Nanobody design against Vibrio ribosome recycling factor

The target is ribosome recycling factor from Vibrio, possibly a single domain of it: MTETTLTIPLPSLIHRIGGMQTKALKMVATQHQCELKRVRRSRNWQLQGEALHIEQFYRQCQQQSPDTLKFVINKIAPVLAQNQTLLEPLADKLQRLLREQPNLTLSELMAQTQCTVQQARQARFAVEE

The starting nanobody, numbered sequentially rather than by an antibody scheme, is: QVQLQESGGGLVQAGGSLRLSCAASGNSLSEYAVGWYRQAPGKEREFVAGINVFGSTNYADSVKGRFTISRDNAKNTVYLQMNSLKPEDTAVYYCAVSRNLLRIGRGSYDYWGQGTQVTVSS

Structure prediction before any mutation:
């Protein structure tokens, strides 16, 4: 597993979207394996999660509630843009890892990335000549 | 688990209005996205309207501008205001809830009501 956790500050969230919407957002974040929590002793909140989970959450917010969640969407977008390597498509990531570590076994690749054996074999095939 | 009860159906002349209600018990509707579906005789069930936990809505093209979905979490109830009714709107109307809190359209809904009949005479 990689350390791919992102933290998105959401300053004054309740003032921006209201208490009911903040409660709903916390539930939605949990459904996407993200955590929305209040910064201790402040009016600020933060959204934390794996980069791919944050990106999935972001896309769903854009698709389903773009106007209501505009503040949240606008806070997530630059963090995702600054961290695009953490969003690398799985096939590209597997090929990159195999090129960087030529002695990496498929079992080790699967353990590091949690990919399927078929995905690992496809990546190995793609990088070998 | 959550139980859903539709009401407000009936017979109405074309051009008329009805307001359907979907009252929930067992769980709070604030934890669900809600949709309305309908099924006319001999047809497949079709999506009518949806509302997510943030209040964002979506409507089937056939009802846009005529129907309005709304929710009142304090009363644990979702409404479908149906205006300018047409004979083609005749169907059994079902409310349903989804644990996918952002859902506003088609998809898997987890719990369904028993339905309420709406009949629009020409």
């Amino acid at each position: 597993m990689t350390e791919t956790t992102l933290t998105i500050p959401l300053p004054s969230l309740i003032h921006r979207i209201g208490g009911m919407q903040t409660k709903a957002l916390k539930m939605v974040a949990t459904q996407h394996q993200c955590e929305l929590k209040r910064v201790r002793r402040s009016r600020n909140w933060q959204l934390q999660g794996e980069a791919l989970h944050i990106e999935q959450f972001y896309r769903q917010c854009q698709q389903q509630s773009p106007d209501t969640l505009k503040f949240v969407i606008n806070k997530i977008a630059p963090v995702l843009a600054q961290n695009q390597t953490l969003l690398e498509p799985l096939a590209d990531k597997l090929q990159r890892l195999l090129r960087e570590q030529p002695n990496l076994t498929l079992s080790e690749l699967m353990a590091q990335t949690q990919c399927t054996v078929q995905q690992a074999r496809q990546a190995r095939f793609a990088v070998e000549e | 688990q959550v139980q859903l009860q539709e009401s407000g159906g009936g017979l109405v002349q074309a051009g008329g209005s009805l307001r359907l209600s979907c009252a929930a018990s067992g769980n709070s509707l604030s934890e669900y996205a809600v949709g309305w579906y309908r099924q006319a005789p001999g047809k497949e069930r079709e999506f009518v309207a949806g509302i997510n936990v943030f209040g964002s809505t979506n409507y089937a093209d056939s009802v846009k501008g005529r129907f309005t979905i709304s929710r009142d979490n304090a009363k644990n109830t979702v409404y479908l205001q149906m205006n300018s009714l047409k004979p083609e709107d005749t169907a059994v109307y079902y409310c349903a809830v989804s644990r996918n809190l952002l859902r506003i359209g088609r998809g898997s809904y987890d719990y369904w009501g028993q339905g309420t009949q709406v009949t629009v005479s020409s």

All structures and effects on binding are computed, not measured, and reflect how a structure prediction model judges the interface.

Trial 1 makes V34->T, L101->R and R103->T in the binder, and the combination is predicted to be strongly deleterious. In the starting design, which is the baseline, CDR3 residue L101 rests against the target's M27, V28 and Q31, while V34 and R103 have no stable contact. The variant cannot be placed reliably on the target, and the three effects cannot be separated here.

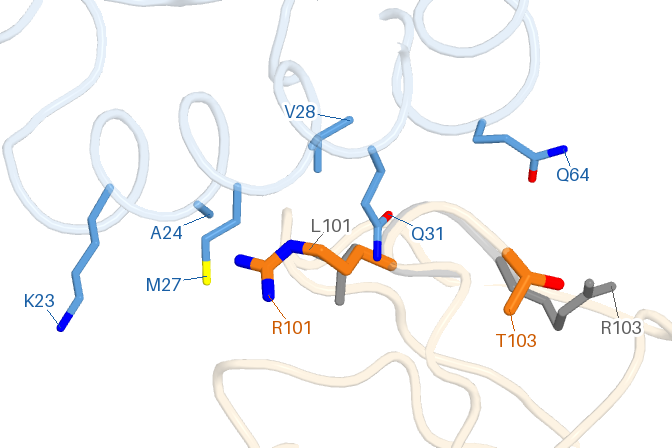
L101->R and R103->T overlaid on the baseline pose, with old side chains gray, new ones orange and target residues, including M27, V28 and Q31, blue. Here and below, any dashes link polar atoms that lie close in one sampled model; the text goes by what most predictions agree on, which may be fewer bonds.

Trial 2 tests L101->R alone, which is predicted to be strongly deleterious. Again no reliable pose emerges, so this substitution is enough to account for trial 1. In this background, the binder probably depends on leucine covering the target's nonpolar M27 and V28, a job that suits a charged side chain poorly.

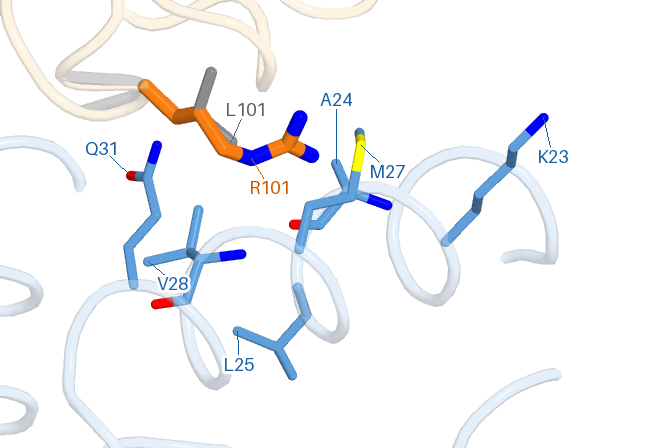
L101->R overlaid on the baseline pose near target M27, V28 and Q31.

In trial 3, E31->F, F54->Y and S56->G are together predicted to be highly deleterious. The binder's F54, in CDR2, sits among target residues including A24, L25, V28 and L69, and its S56 hydrogen-bonds to target S65, while E31 in CDR1 only grazes target M27. The variant's placement is uncertain. Burying a tyrosine hydroxyl or losing the serine's bond could each be responsible.

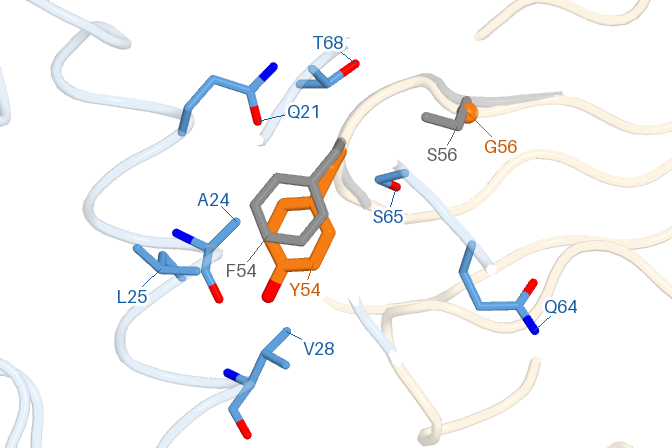
F54->Y and S56->G overlaid on the baseline pose near target A24, L25, V28 and S65.

Trial 4, N52->I, is predicted to be strongly deleterious. This CDR2 asparagine hydrogen-bonds to target S65. Isoleucine's side chain cannot make that bond, which may be why the model finds no convincing pose.

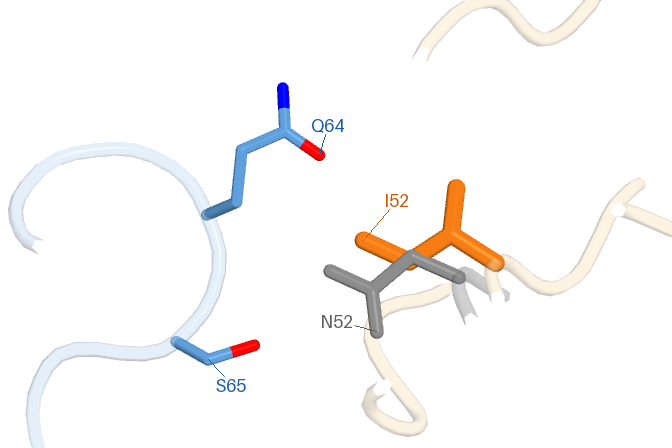
N52->I beside target Q64 and S65.

Trial 5 introduces S56->A, predicted to be highly deleterious. Alanine removes only the hydroxyl that bonds to target S65, yet the pose becomes uncertain. Together with trial 4, this suggests that the target loop needs polar partners in CDR2.

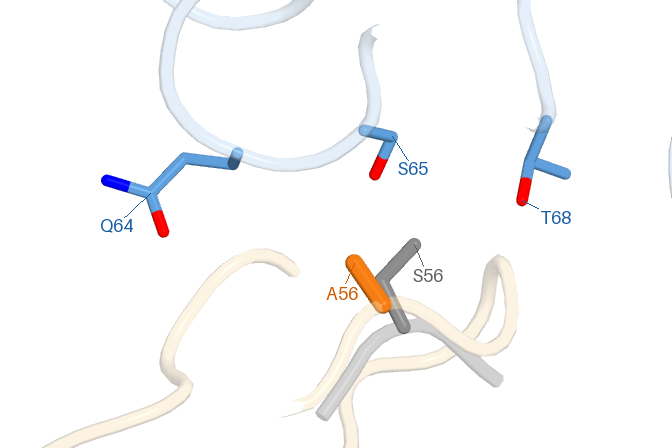
S56->A beside target Q64, S65 and T68.

Trial 6 combines S30->K, R99->L and I104->L, and is predicted to be strongly deleterious. In the baseline, S30 brushes target M27, the R99 backbone bonds to target Q31, and I104 leans on target Q64. The variant has no dependable pose, so its contacts cannot show which substitution matters.

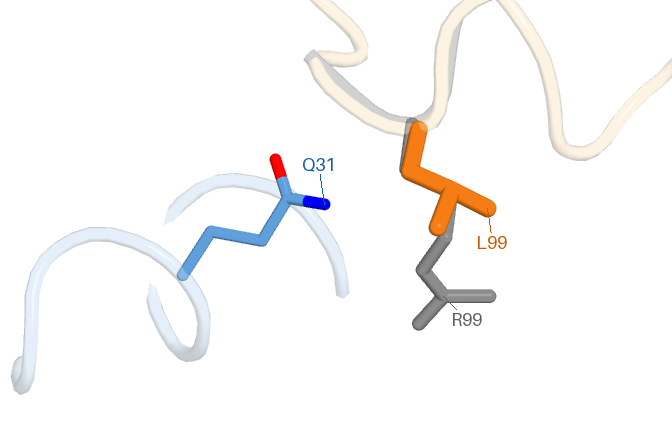
R99->L overlaid on the baseline pose near target Q31.

Trial 7 pairs S30->D with G107->I, and the pair is predicted to be beneficial. Where serine hardly reached target M27, aspartate forms a salt bridge with target K23. Residue 107 has no stable contact before or after. Elsewhere, the binder's L102 gains packing against target C61, and I104 trades packing on target Q64 for a backbone hydrogen bond. The charge pair is a plausible cause, though it is not isolated. Both substitutions enter the baseline.

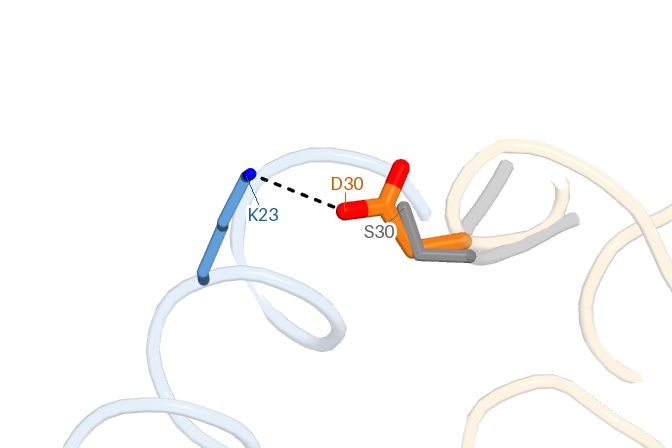
S30->D beside target K23.

Trial 8 makes E31->L, L101->R and I104->A, which together are predicted to be strongly beneficial. The pose shifts. L31 lies against target K23, A24 and M27, where glutamate only grazed M27. R101 keeps just the packing on target Q31, and A104 loses the bond to target Q64. The binder's D30 exchanges its salt bridge for contact with target M20, V53 reaches target M27, and N52 moves its hydrogen bond from target S65 to the Q64 backbone.

The new nonpolar contact from CDR1 may compensate for the leucine lost in CDR3, which would explain why arginine is accepted here but not in trial 2. No single substitution can be credited, and all three carry forward.

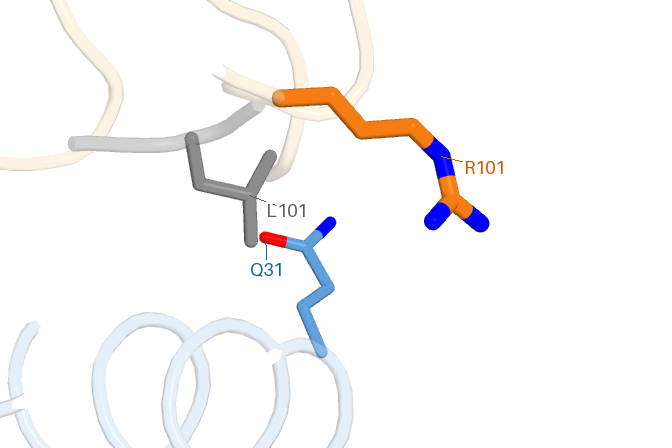
L101->R near target Q31, with the previous binder overlaid on the new pose.

In trial 9, S98->G is predicted to be beneficial. Neither residue makes steady contact with the target, so contacts do not explain the gain. Glycine may let the base of CDR3 adopt a more suitable conformation. It joins the baseline.

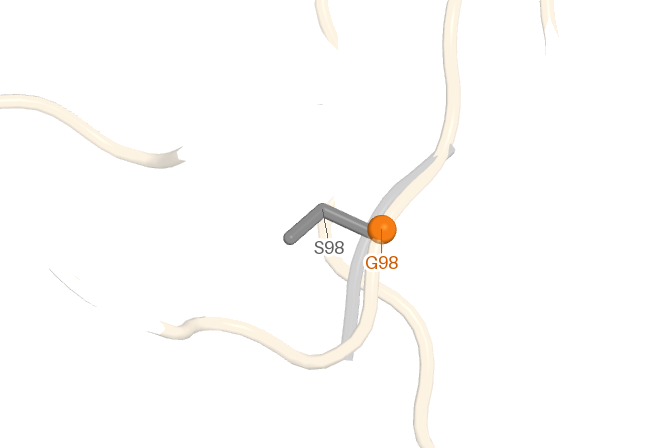
S98->G, with no target residue near enough to draw.

Trial 10, R99->G, is predicted to be highly deleterious. Arginine lies against target M27 and bonds through its backbone to target Q31, and glycine does neither. The binder's V53 and R101 also lose their packing on target A24 and Q31, respectively. The long side chain probably helps hold CDR3 against the helix.

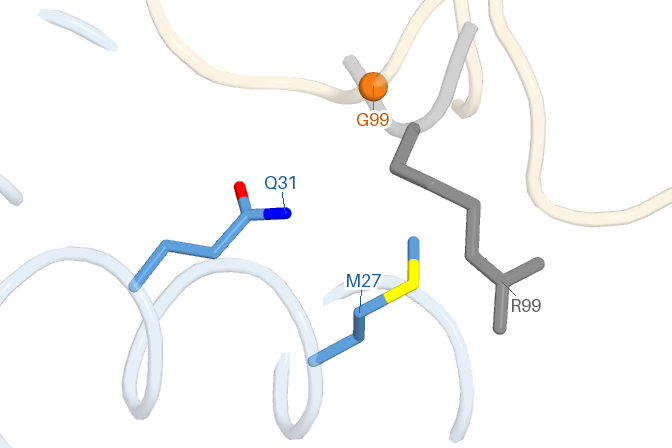
R99->G beside target M27 and Q31.

Trial 11 pairs R101->F with G105->F and is predicted to be strongly deleterious. Both rings find partners: F101 meets target Q31 and Q60, and F105 meets target R59, Q60 and Q63, with its backbone bond moving from Q63 to Q64. However, V53 leaves target A24, F54 stops packing on target Q21, and N100 loses its backbone bond to target Q60. The added bulk seems to unsettle the rest of the interface.

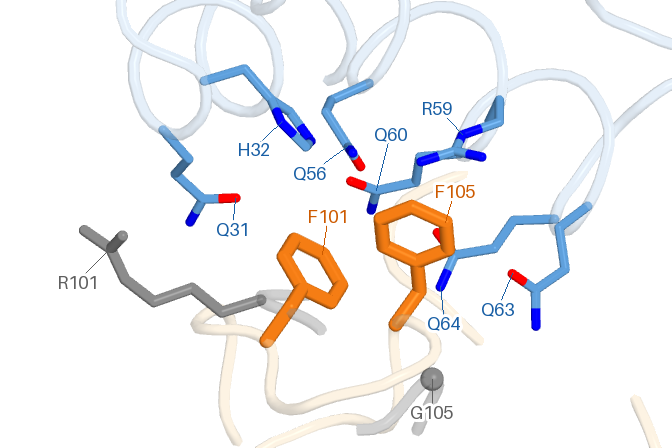
R101->F and G105->F near target Q31, R59, Q60, Q63 and Q64.

In trial 12, V34->T is predicted to be neutral. The two side chains are similar in shape and neither steadily touches the target, which fits the lack of effect. The baseline keeps valine.

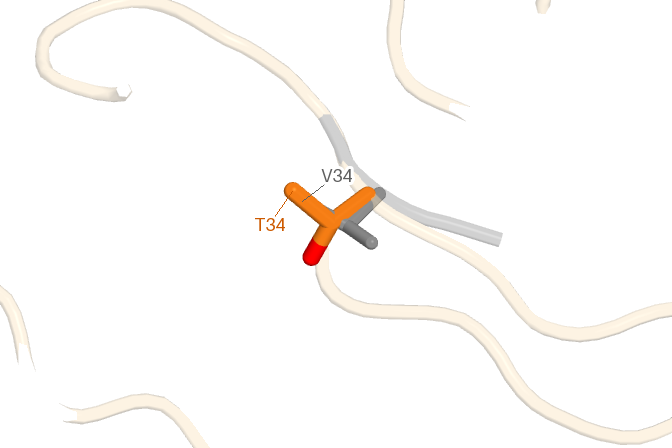
V34->T, with no target residue near enough to draw.

Trial 13 tests F54->R, predicted to be highly deleterious. Phenylalanine bridges the target helix bearing Q21, A24, L25 and V28 and the stretch bearing Q64, S65 and L69. With arginine there is no reliable pose, probably because a flexible, charged side chain fits this largely nonpolar site badly.

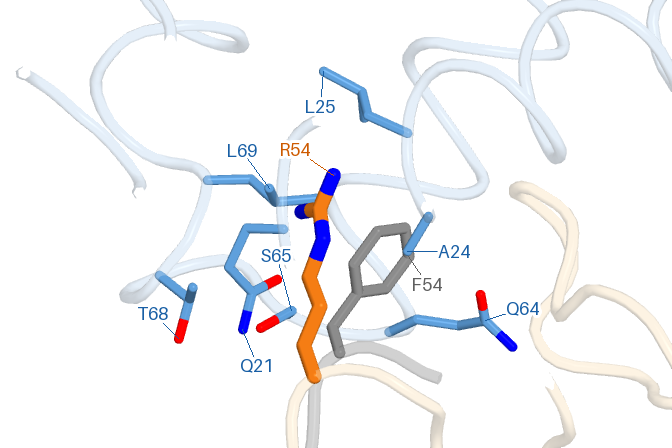
F54->R overlaid on the baseline pose near target Q21, A24, L25, S65 and L69.

Trial 14 brings together V53->F, F54->V and R101->F, a set predicted to be strongly deleterious. The model cannot place the variant with confidence. A ring at 53 may crowd target A24 and M27, where valine fits, while valine at 54 may underfill the phenylalanine's site. Neither effect is separable from the change at 101.

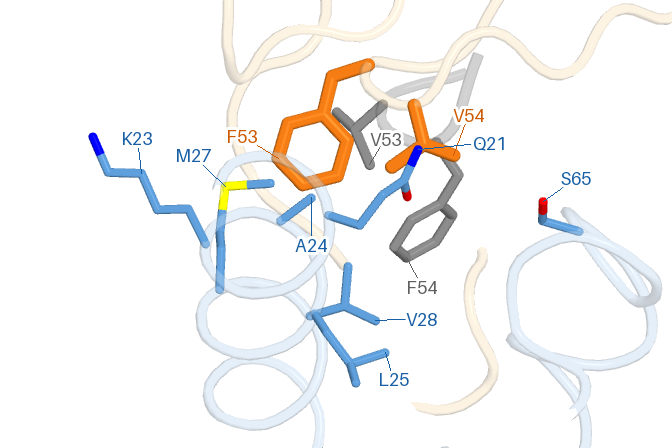
V53->F and F54->V overlaid on the baseline pose near target A24, L25, M27 and V28.

Trial 15 isolates R101->F, and it is predicted to be strongly deleterious. The ring contacts target Q60 instead of Q31, and the binder's V53, F54 and N100 lose the same contacts as in trial 11. Those losses therefore do not require G105->F. Drawing residue 101 toward target Q60 may tilt the binder out of position.

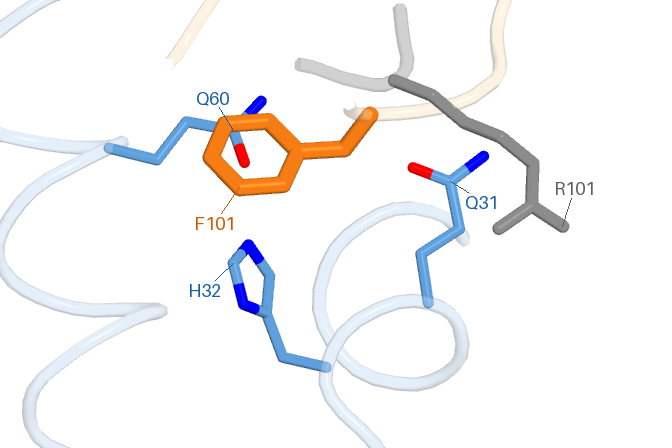
R101->F beside target Q31, H32 and Q60.

In trial 16, L31->E, R99->K and R101->F are jointly predicted to be highly deleterious. The pose moves. E31 keeps target M27 and gains a backbone bond to Q31, but gives up K23 and A24. K99 scarcely reaches target Q31, F101 turns to target R59 and Q60, and the binder's D30 and V53 lose their packing. The hold on the target's M20 to Q31 helix appears to loosen, although R101->F alone could account for a large drop.

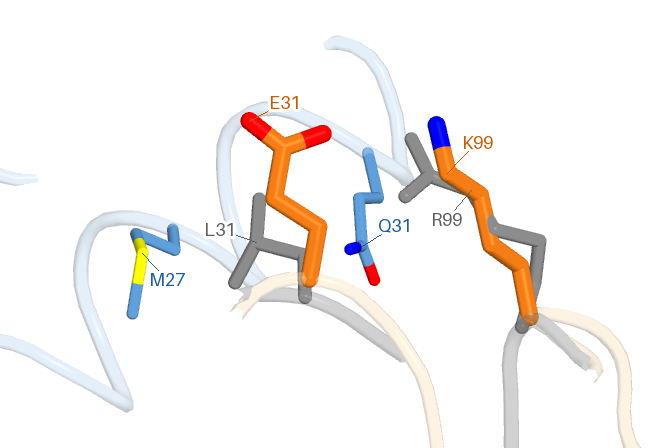
L31->E and R99->K near target M27 and Q31, with the baseline binder overlaid on the new pose.

Trial 17 makes S56->T, R101->H and L102->T, and the result is predicted to be strongly deleterious. T56 keeps the bond to target S65 but loses the one to the Q64 backbone, and the smaller T102 no longer reaches target Q60. H101 hydrogen-bonds to target Q31 but, like phenylalanine, also leans on Q60. Packing by the binder's D30, V53 and F54 is reduced, which suggests a similar disturbance, though any of the three substitutions could contribute.

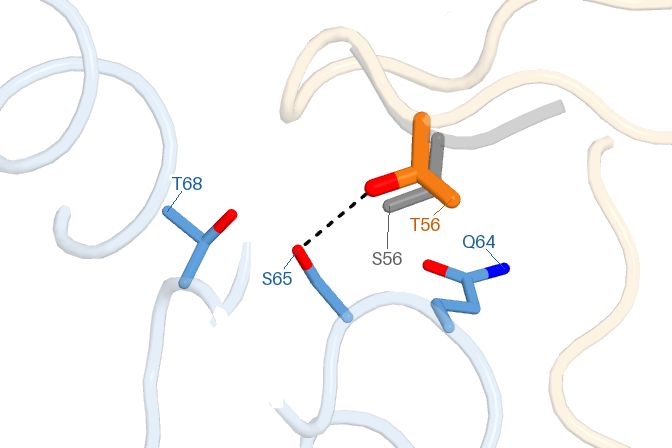
S56->T beside target Q64, S65 and T68.

The best design is the baseline set in trial 9, carrying S30->D, E31->L, S98->G, L101->R, I104->A and G107->I. Its interface is confidently modelled, and it is predicted to bind far better than the start: QVQLQESGGGLVQAGGSLRLSCAASGNSLDLYAVGWYRQAPGKEREFVAGINVFGSTNYADSVKGRFTISRDNAKNTVYLQMNSLKPEDTAVYYCAVGRNRLRAGRISYDYWGQGTQVTVSS

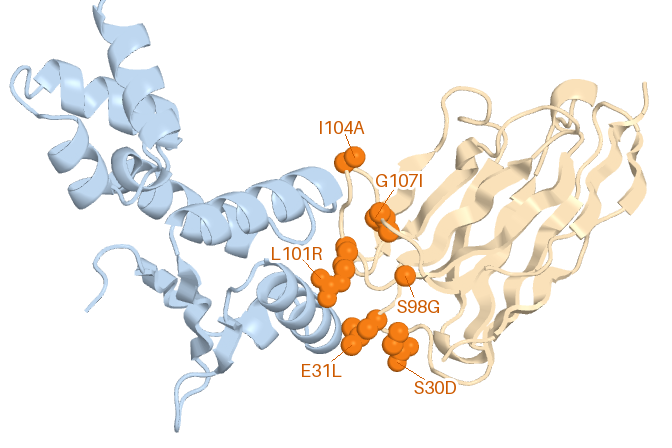
The final complex, with the target pale blue, the binder pale orange and side chains that differ from the start as orange spheres.

The predictions favor a binder that covers the nonpolar face of the target's M20 to Q31 helix and offers hydrogen bonds around its Q60 to S65. On the binder, that means phenylalanine at 54, supported by aliphatic side chains at 31 and 53 against target A24 and M27. Small polar N52 and S56 suit target Q64 and S65. In CDR3, the favored arrangement has R99 and R101 along the helix, L102 against target Q60, backbone bonds from N100 and G105 to target Q60 and Q63, and glycine at 98. The binder's D30, L31, R101, A104 and I107 are supported only in combination.

The predictions disfavor a charge at binder position 54, loss of hydrogen-bonding groups at 52 or 56, removal of the side chain at 99, and phenylalanine at 101. They also argue against adding local contacts at the expense of V53 and F54 packing. The preference at 101 depends on context, so a substitution rejected in one pose can merit another test once the surrounding interface changes.